Changing a minibinder against a bacterial HD-GYP domain

A leucine near the target's C-terminus stood out in this site, lying against side chains from two binder helices. The target was a bacterial HD-GYP domain-containing protein, possibly just one domain of it, and the binder was a 93-residue minibinder. Nothing here was made or tested: structures and outcomes alike were computed.

Target sequence: MADLILKHHERWDGKGYPLGLSGEEIPVECRILSIADAFDAMTGERPYIKPKSKEEAIAELKRCAGSQFDPRLVSAFVSLFLDA

Starting binder sequence: SEELVLELLKIIKKLYERMLKEQLVDEESVEEALEEFKRLAKEILRNNGYSEETVEVYIKIFLKVLRIVLRFAVKKIKEEAEEESEEEKEKKQ

Predicted complex (target, then binder):
């Protein structure tokens, strides 16, 4: 658990911390956790902060796909919200 | 593995779609979906040879994903019901 928490601040592009892991060096569960945490932080109710809409949060994830986040996992995560 | 992550996300998608189709908004229905996911995910992970420690890590992560998704299913259902009611009021005026 502690190792997972440390590594979900790694970035897909290798500019994260603490190790500077890039791409597939980052455990896949950490890659999906970072996306989920970002989405939750953007859309969640917080004191003194207006949450982003689902659409605004999705746009932000897509903007960061390939840099902060694994682009394949961003696509999979976003697809959870697509209507049939 | 990435394939395993995608499989777990597919289960989450199906649970989301069921909530919308059946118009489920109550806490008991949300809890039942969470429990169903836990059972299915544990079976899949154990069949892939993961330790119990690793299984619990994956469950914790994917329950977070599922809770986020179900929150939006409930919001969508409630917002659509409110819009329909407001449209009826406007037509009567």
């Amino acid at each position: 658990m502690a190792d997972l928490i440390l590594k979900h601040h790694e970035r897909w592009d290798g500019k994260g911390y603490p190790l500077g892991l890039s791409g597939e060096e980052i455990p896949v569960e950490c890659r999906i956790l970072s996306i989920a945490d970002a989405f939750d932080a953007m859309t969640g109710e917080r004191p003194y902060i207006k949450p982003k809409s689902k659409e605004e949060a999705i746009a932000e994830l897509k903007r960061c796909a390939g840099s902060q986040f694994d682009p394949r996992l961003v696509s999979a995560f976003v697809s959870l919200f697509l209507d049939a | 593995s990435e394939e395993l992550v995608l499989e777990l996300l597919k289960i989450i998608k199906k649970l989301y779609e069921r909530m919308l189709k059946e118009q489920l908004v109550d806490e008991e229905s949300v809890e039942e979906a969470l429990e169903e996911f836990k059972r299915l995910a544990k079976e899949i992970l154990r069949n892939n040879g993961y330790s119990e420690e690793t299984v619990e890590v994956y469950i914790k992560i994917f329950l977070k994903v599922l809770r986020i998704v179900l929150r939006f299913a409930v919001k969508k259902i409630k917002e659509e019901a409110e819009e329909e009611s407001e449209e009826e009021k406007e037509k009567k005026q």

That leucine was target L80. Binder helices 1 and 3 covered it and a hydrophobic patch around it, with target acids E29, D37, D40 and D83 at the margins. Each mutant was built on the baseline, the best design up to that point, and compared with it.

1. L9->I and K76->D came together. L9, in helix 1, had rested on target A76 and L80, and K76, in helix 3, had formed a salt bridge with target D83. Under these changes, predicted binding was essentially unaffected, and the baseline stayed. I9 kept the same partners, while D76 paired with target K54. One salt bridge may simply have replaced another.

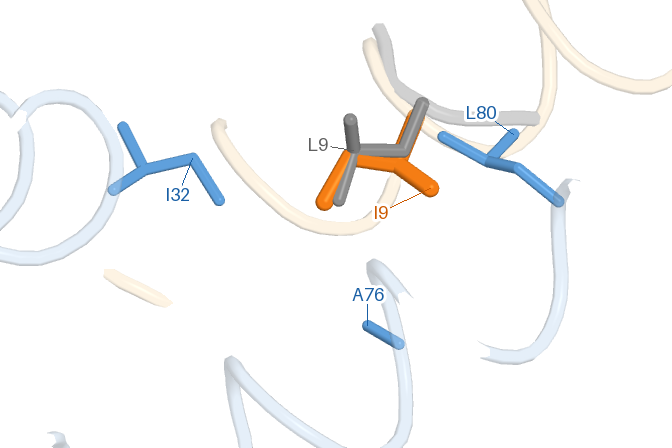
L9->I is shown with target I32, A76 and L80, with the old side chain gray, the new one orange and target residues blue, as in every close-up. The close-ups each come from a single predicted structure, whose polar contacts are dashed; the text follows the consensus of the predictions, so the two can differ.

2. F72->V shrank a helix 3 residue that had touched target F39, T43, K54 and F81. The mutant looked like neither a better nor a worse binder in the model and was not kept. V72 reached only F39 and F81, suggesting that hydrophobic contact with these rings was enough.

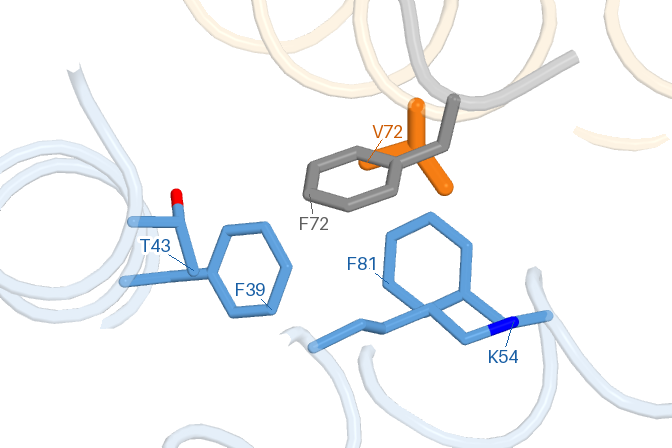
F72->V is shown with target F39, T43, K54 and F81.

3. K13->V was paired with I68->H. K13, in helix 1, had hydrogen-bonded to the backbone of target S79 and leaned on L80; I68, in helix 3, had covered target A36, F39 and D40. The pair was predicted to impair binding severely and was dropped. The mutant could not be placed reliably on the target. Valine cannot donate a side-chain hydrogen bond, and histidine may have been too polar for its surroundings, but the two effects could not be separated.

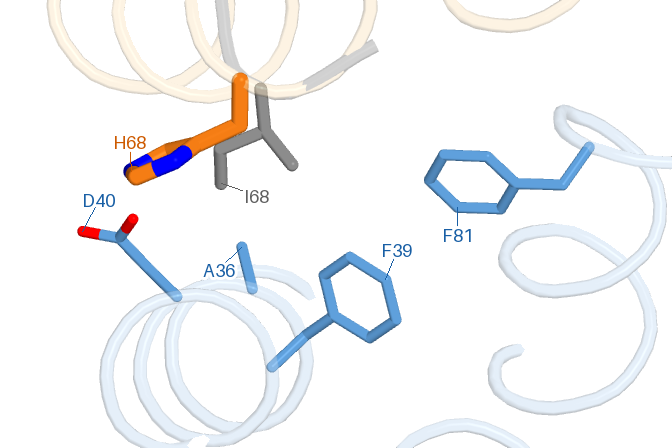
I68->H is shown with target A36, F39, D40 and F81, the mutant laid onto the earlier design's pose.

4. F72->I again replaced the ring lying against target F39, T43, K54 and F81. With this change, the binder was expected to bind about as before, so F72 remained. Like valine, isoleucine retained F39 and F81, and aromaticity appeared dispensable here.

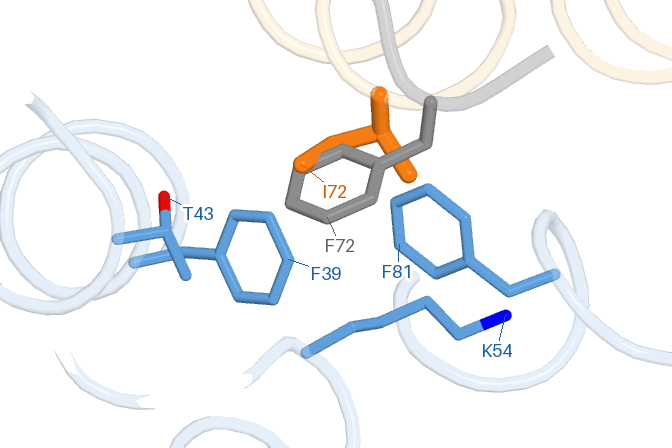
F72->I is shown with target F39, T43, K54 and F81.

5. K13->I changed only the lysine that had bonded to the target's S79 backbone and touched L80. Under this change, computed binding was far worse, and the mutant was discarded. Again no reliable pose emerged. The lysine's amine probably anchored the binder to a carbonyl near the end of the target helix, and its loss might also have explained mutant 3.

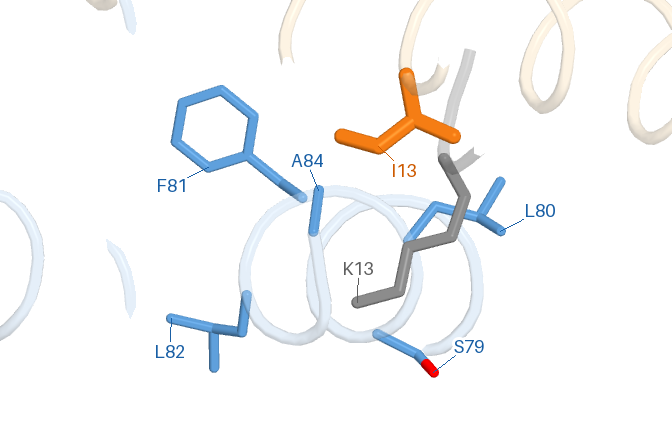
K13->I is shown with target S79, L80, F81, L82 and A84.

6. I61->V and K78->R both fell in helix 3. I61 had contacted target L4, E29 and L33, while K78 had no consistent partner. The mutant looked like a better binder in the prediction and became the baseline, carrying both changes forward. V61 kept L4 and L33 but left E29, R78 still had no regular contact, and binder K64 settled against target D37. A smaller hydrophobe may have fitted better beside the charged E29, though neither change was tested alone.

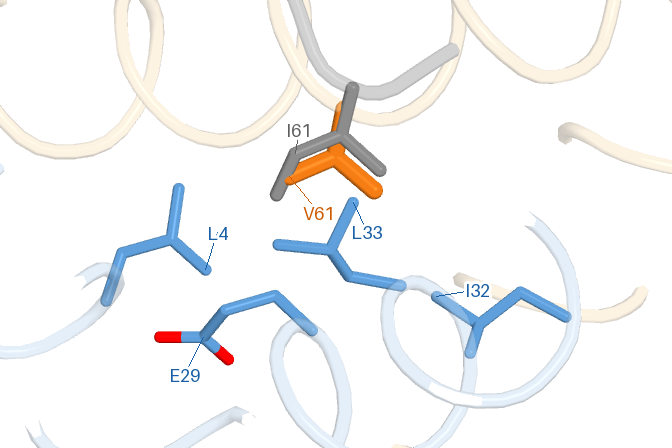
I61->V is shown with target L4, E29, I32 and L33.

7. E17->L accompanied R71->E. E17, in helix 1, had made no lasting target contact; R71, in helix 3, had formed a salt bridge with target D40 and a hydrogen bond to T43. The pair appeared to weaken modelled binding greatly and was rejected. L17 only grazed target L82 and D83, and E71 had no stable partner. Contacts shifted elsewhere too, with binder V65 leaving target F77. Placing an acid near D40 was the likelier cause, although this was not isolated.

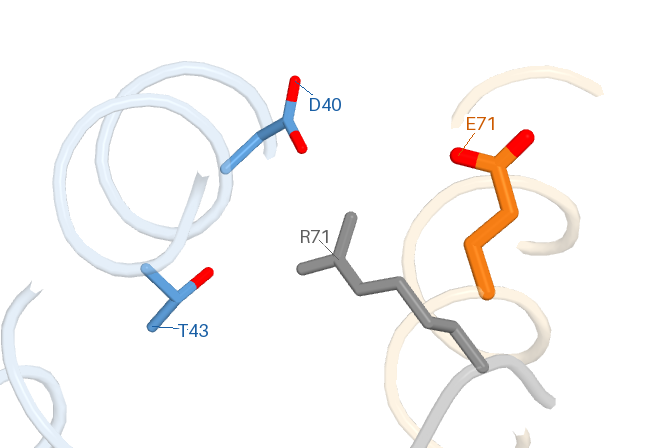
R71->E is shown with target D40 and T43.

8. E17->N altered that same uninvolved glutamate alone. With asparagine in place, the binder was predicted to bind much as before, and the baseline held. N17 also stayed clear of the target. The acid at 17 thus seemed unnecessary, which pointed further toward R71->E in mutant 7 without clearing the leucine.

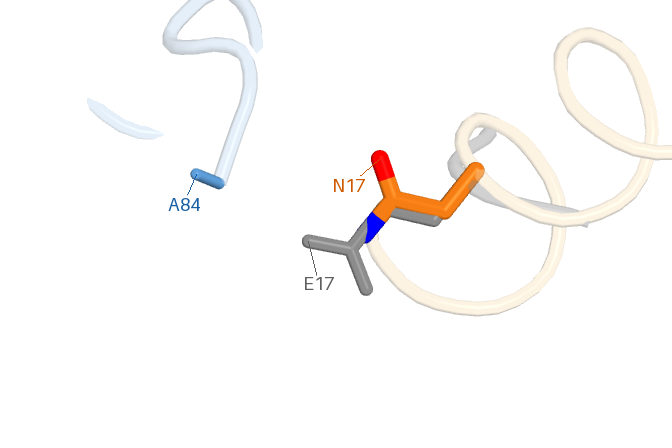
E17->N is shown with target A84.

9. I12->L swapped isomers at a helix 1 position resting on target L80. Under this change, predicted binding was worse, so I12 was retained. L12 still touched L80, but binder V57, F62 and K64 lost their packing against target M1, I32 and D37, respectively. The local contact did not explain the result; the different branching may have nudged the helices out of place.

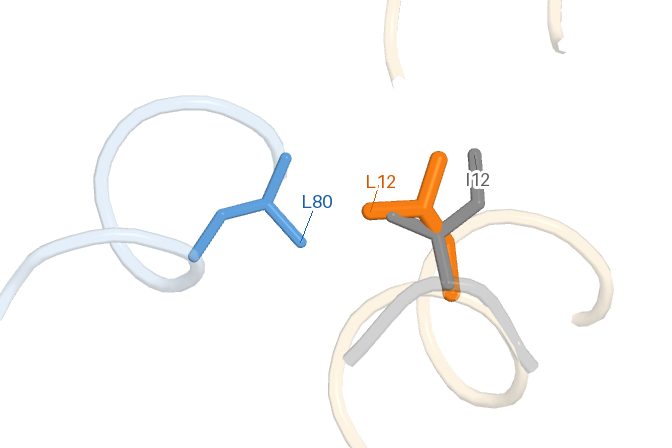
I12->L is shown with target L80.

10. K64->E reversed a helix 3 charge that had lain against target D37 and formed a salt bridge with it. The mutant looked like a far worse binder in the model and was set aside. E64 touched target L33 instead, binder Y58 lost its hydrogen bond to target E29, and binder V57 left target M1 and L4. Repulsion from target D37 and nearby D40 probably displaced the helix.

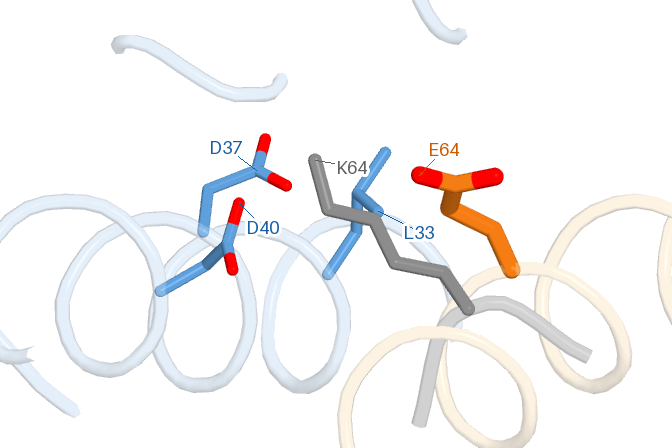
K64->E is shown with target L33, D37 and D40.

11. K76->E reversed the charge that had paired with target D83. It appeared to have little effect on predicted binding and was not carried forward. E76 bridged to target K54, as D76 had, and some packing rearranged elsewhere. With both an acid and a base within reach, this position could apparently use either charge.

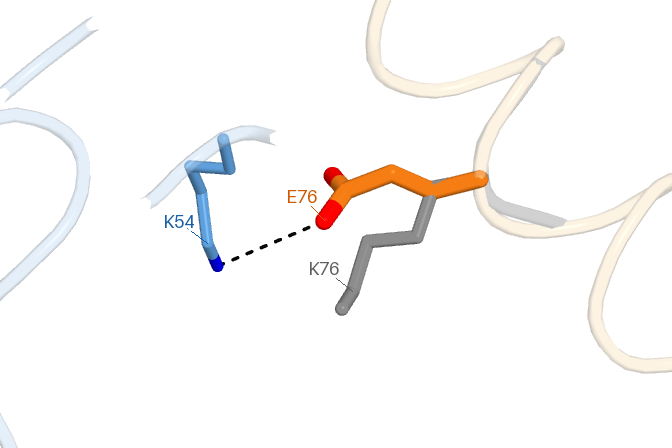
K76->E is shown with target K54, the old binder laid onto the new pose.

12. K13->I was tried on the newer baseline, where K13 had hydrogen-bonded to the backbones of target S79 and L82 and touched L80. With this change, the binder was expected to bind far more loosely, and the lysine stayed. This time a pose was obtained, in which I13 kept L80 but made no hydrogen bonds. Hydrophobic contact apparently could not replace them.

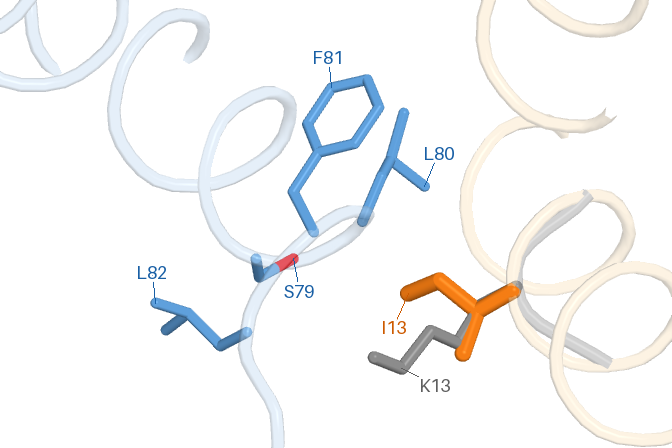
K13->I is shown with target S79, L80, F81 and L82.

13. L20->Y enlarged a helix 1 residue that had only brushed target D83. Under this change, computed binding was about the same, and L20 was kept. Y20 found no persistent partner, probably because the position lay at the fringe of the interface.

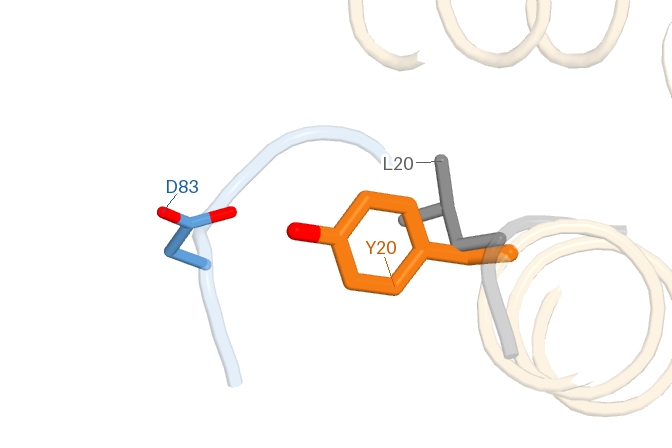
L20->Y is shown with target D83.

14. S1->A came with F72->Y. S1, at the binder's N-terminus, had skimmed target V28, and F72 had contacted target F39, T43, K54 and F81. The mutant looked like a worse binder in the prediction and was dropped. A1 still skimmed V28, whereas Y72 lost F39 and T43, and the bond between binder Y58 and target E29 disappeared. Since valine and isoleucine had both kept F39, the added hydroxyl may have pushed the ring away from it, though S1->A could have contributed.

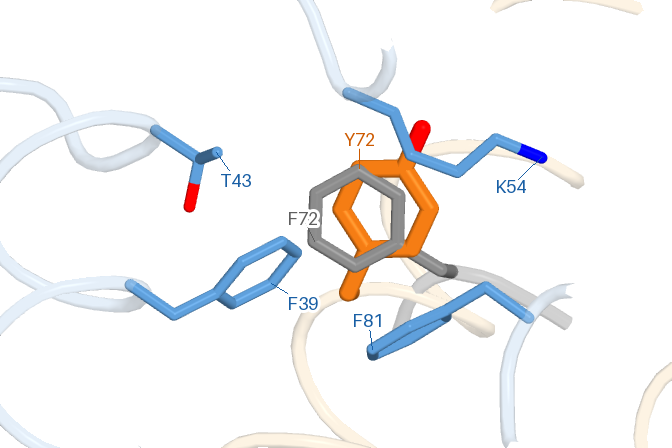
F72->Y is shown with target F39, T43, K54 and F81.

15. Y16->R replaced a helix 1 tyrosine that had only lightly touched target L80, F81 and D83. The change appeared to improve predicted binding, and this mutant became the baseline. R16 hydrogen-bonded to the backbones of L80 and F81, lay against F81 and formed a salt bridge with D83. Arginine's long chain and multiple donors likely suited the end of the target helix, where free carbonyls sat beside an acid.

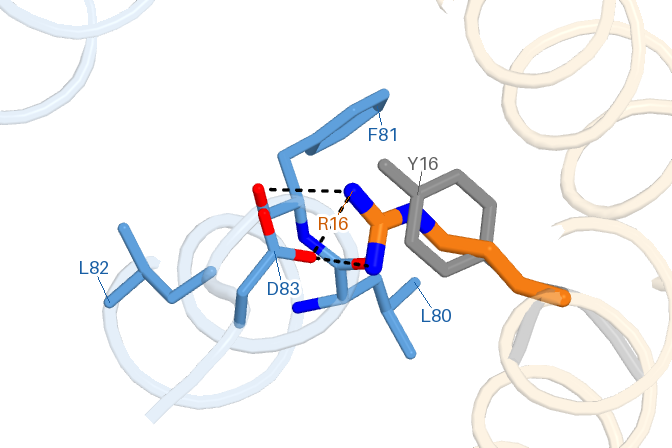
Y16->R is shown with target L80, F81, L82 and D83.

16. K13->L was combined with V61->N. K13 had bonded to the target's S79 backbone, and V61 had rested on target L4 and L33. With both changes, the binder was predicted to bind far more loosely, so neither was kept. L13 touched L80 without the hydrogen bond, and N61 retained only L33. The loss matched the earlier hydrophobic replacements of K13, although a polar amide against leucines may have added to it.

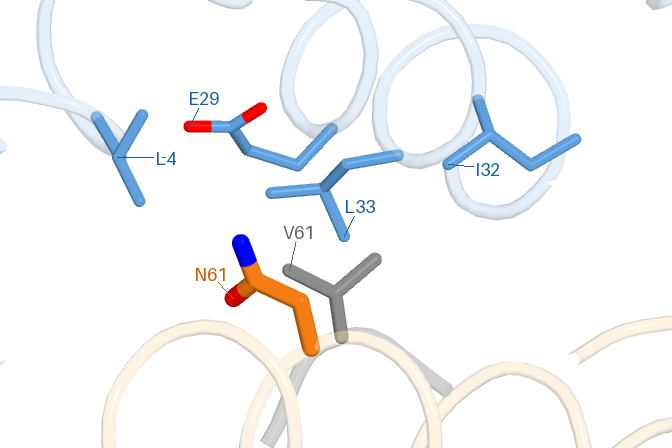
V61->N is shown with target L4, E29, I32 and L33.

The best design was mutant 15, carrying Y16->R, I61->V and K78->R. It was predicted to bind far better than the start, with a confidently modelled interface.

Final binder sequence: SEELVLELLKIIKKLRERMLKEQLVDEESVEEALEEFKRLAKEILRNNGYSEETVEVYIKVFLKVLRIVLRFAVKKIREEAEEESEEEKEKKQ

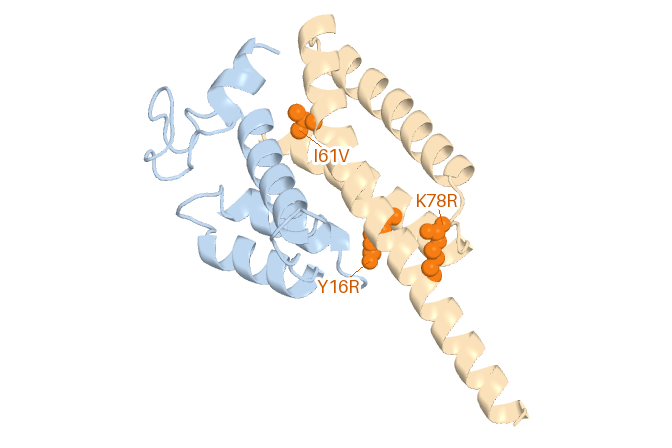
The final complex is shown with the target pale blue, the binder pale orange and the side chains that differ from the start as orange spheres.

For this target, the predictions favored long, positively charged hydrogen-bond donors at binder positions 13 and 16, facing the target's backbone from S79 to F81 and, for R16, D83. They also favored keeping binder K64 against target D37 and, less directly, R71 against target D40. Hydrophobes at 13 and acids at 64 or 71 were the changes most clearly to avoid.

Between these polar anchors, the predictions favored well-fitted hydrophobes: isoleucine rather than leucine at binder 12 against target L80, valine at 61 against target L4 and L33 (tested only with K78->R), and phenylalanine, valine or isoleucine at 72 against target F39 and F81. Binder L9, V65, I68 and V69 filled out this surface, though none was tested alone. H68, N61 and Y72 appeared only in double mutants predicted to bind worse, so they remained suspect. Binder 76 accepted either charge, and positions 17 and 20 seemed to contribute little.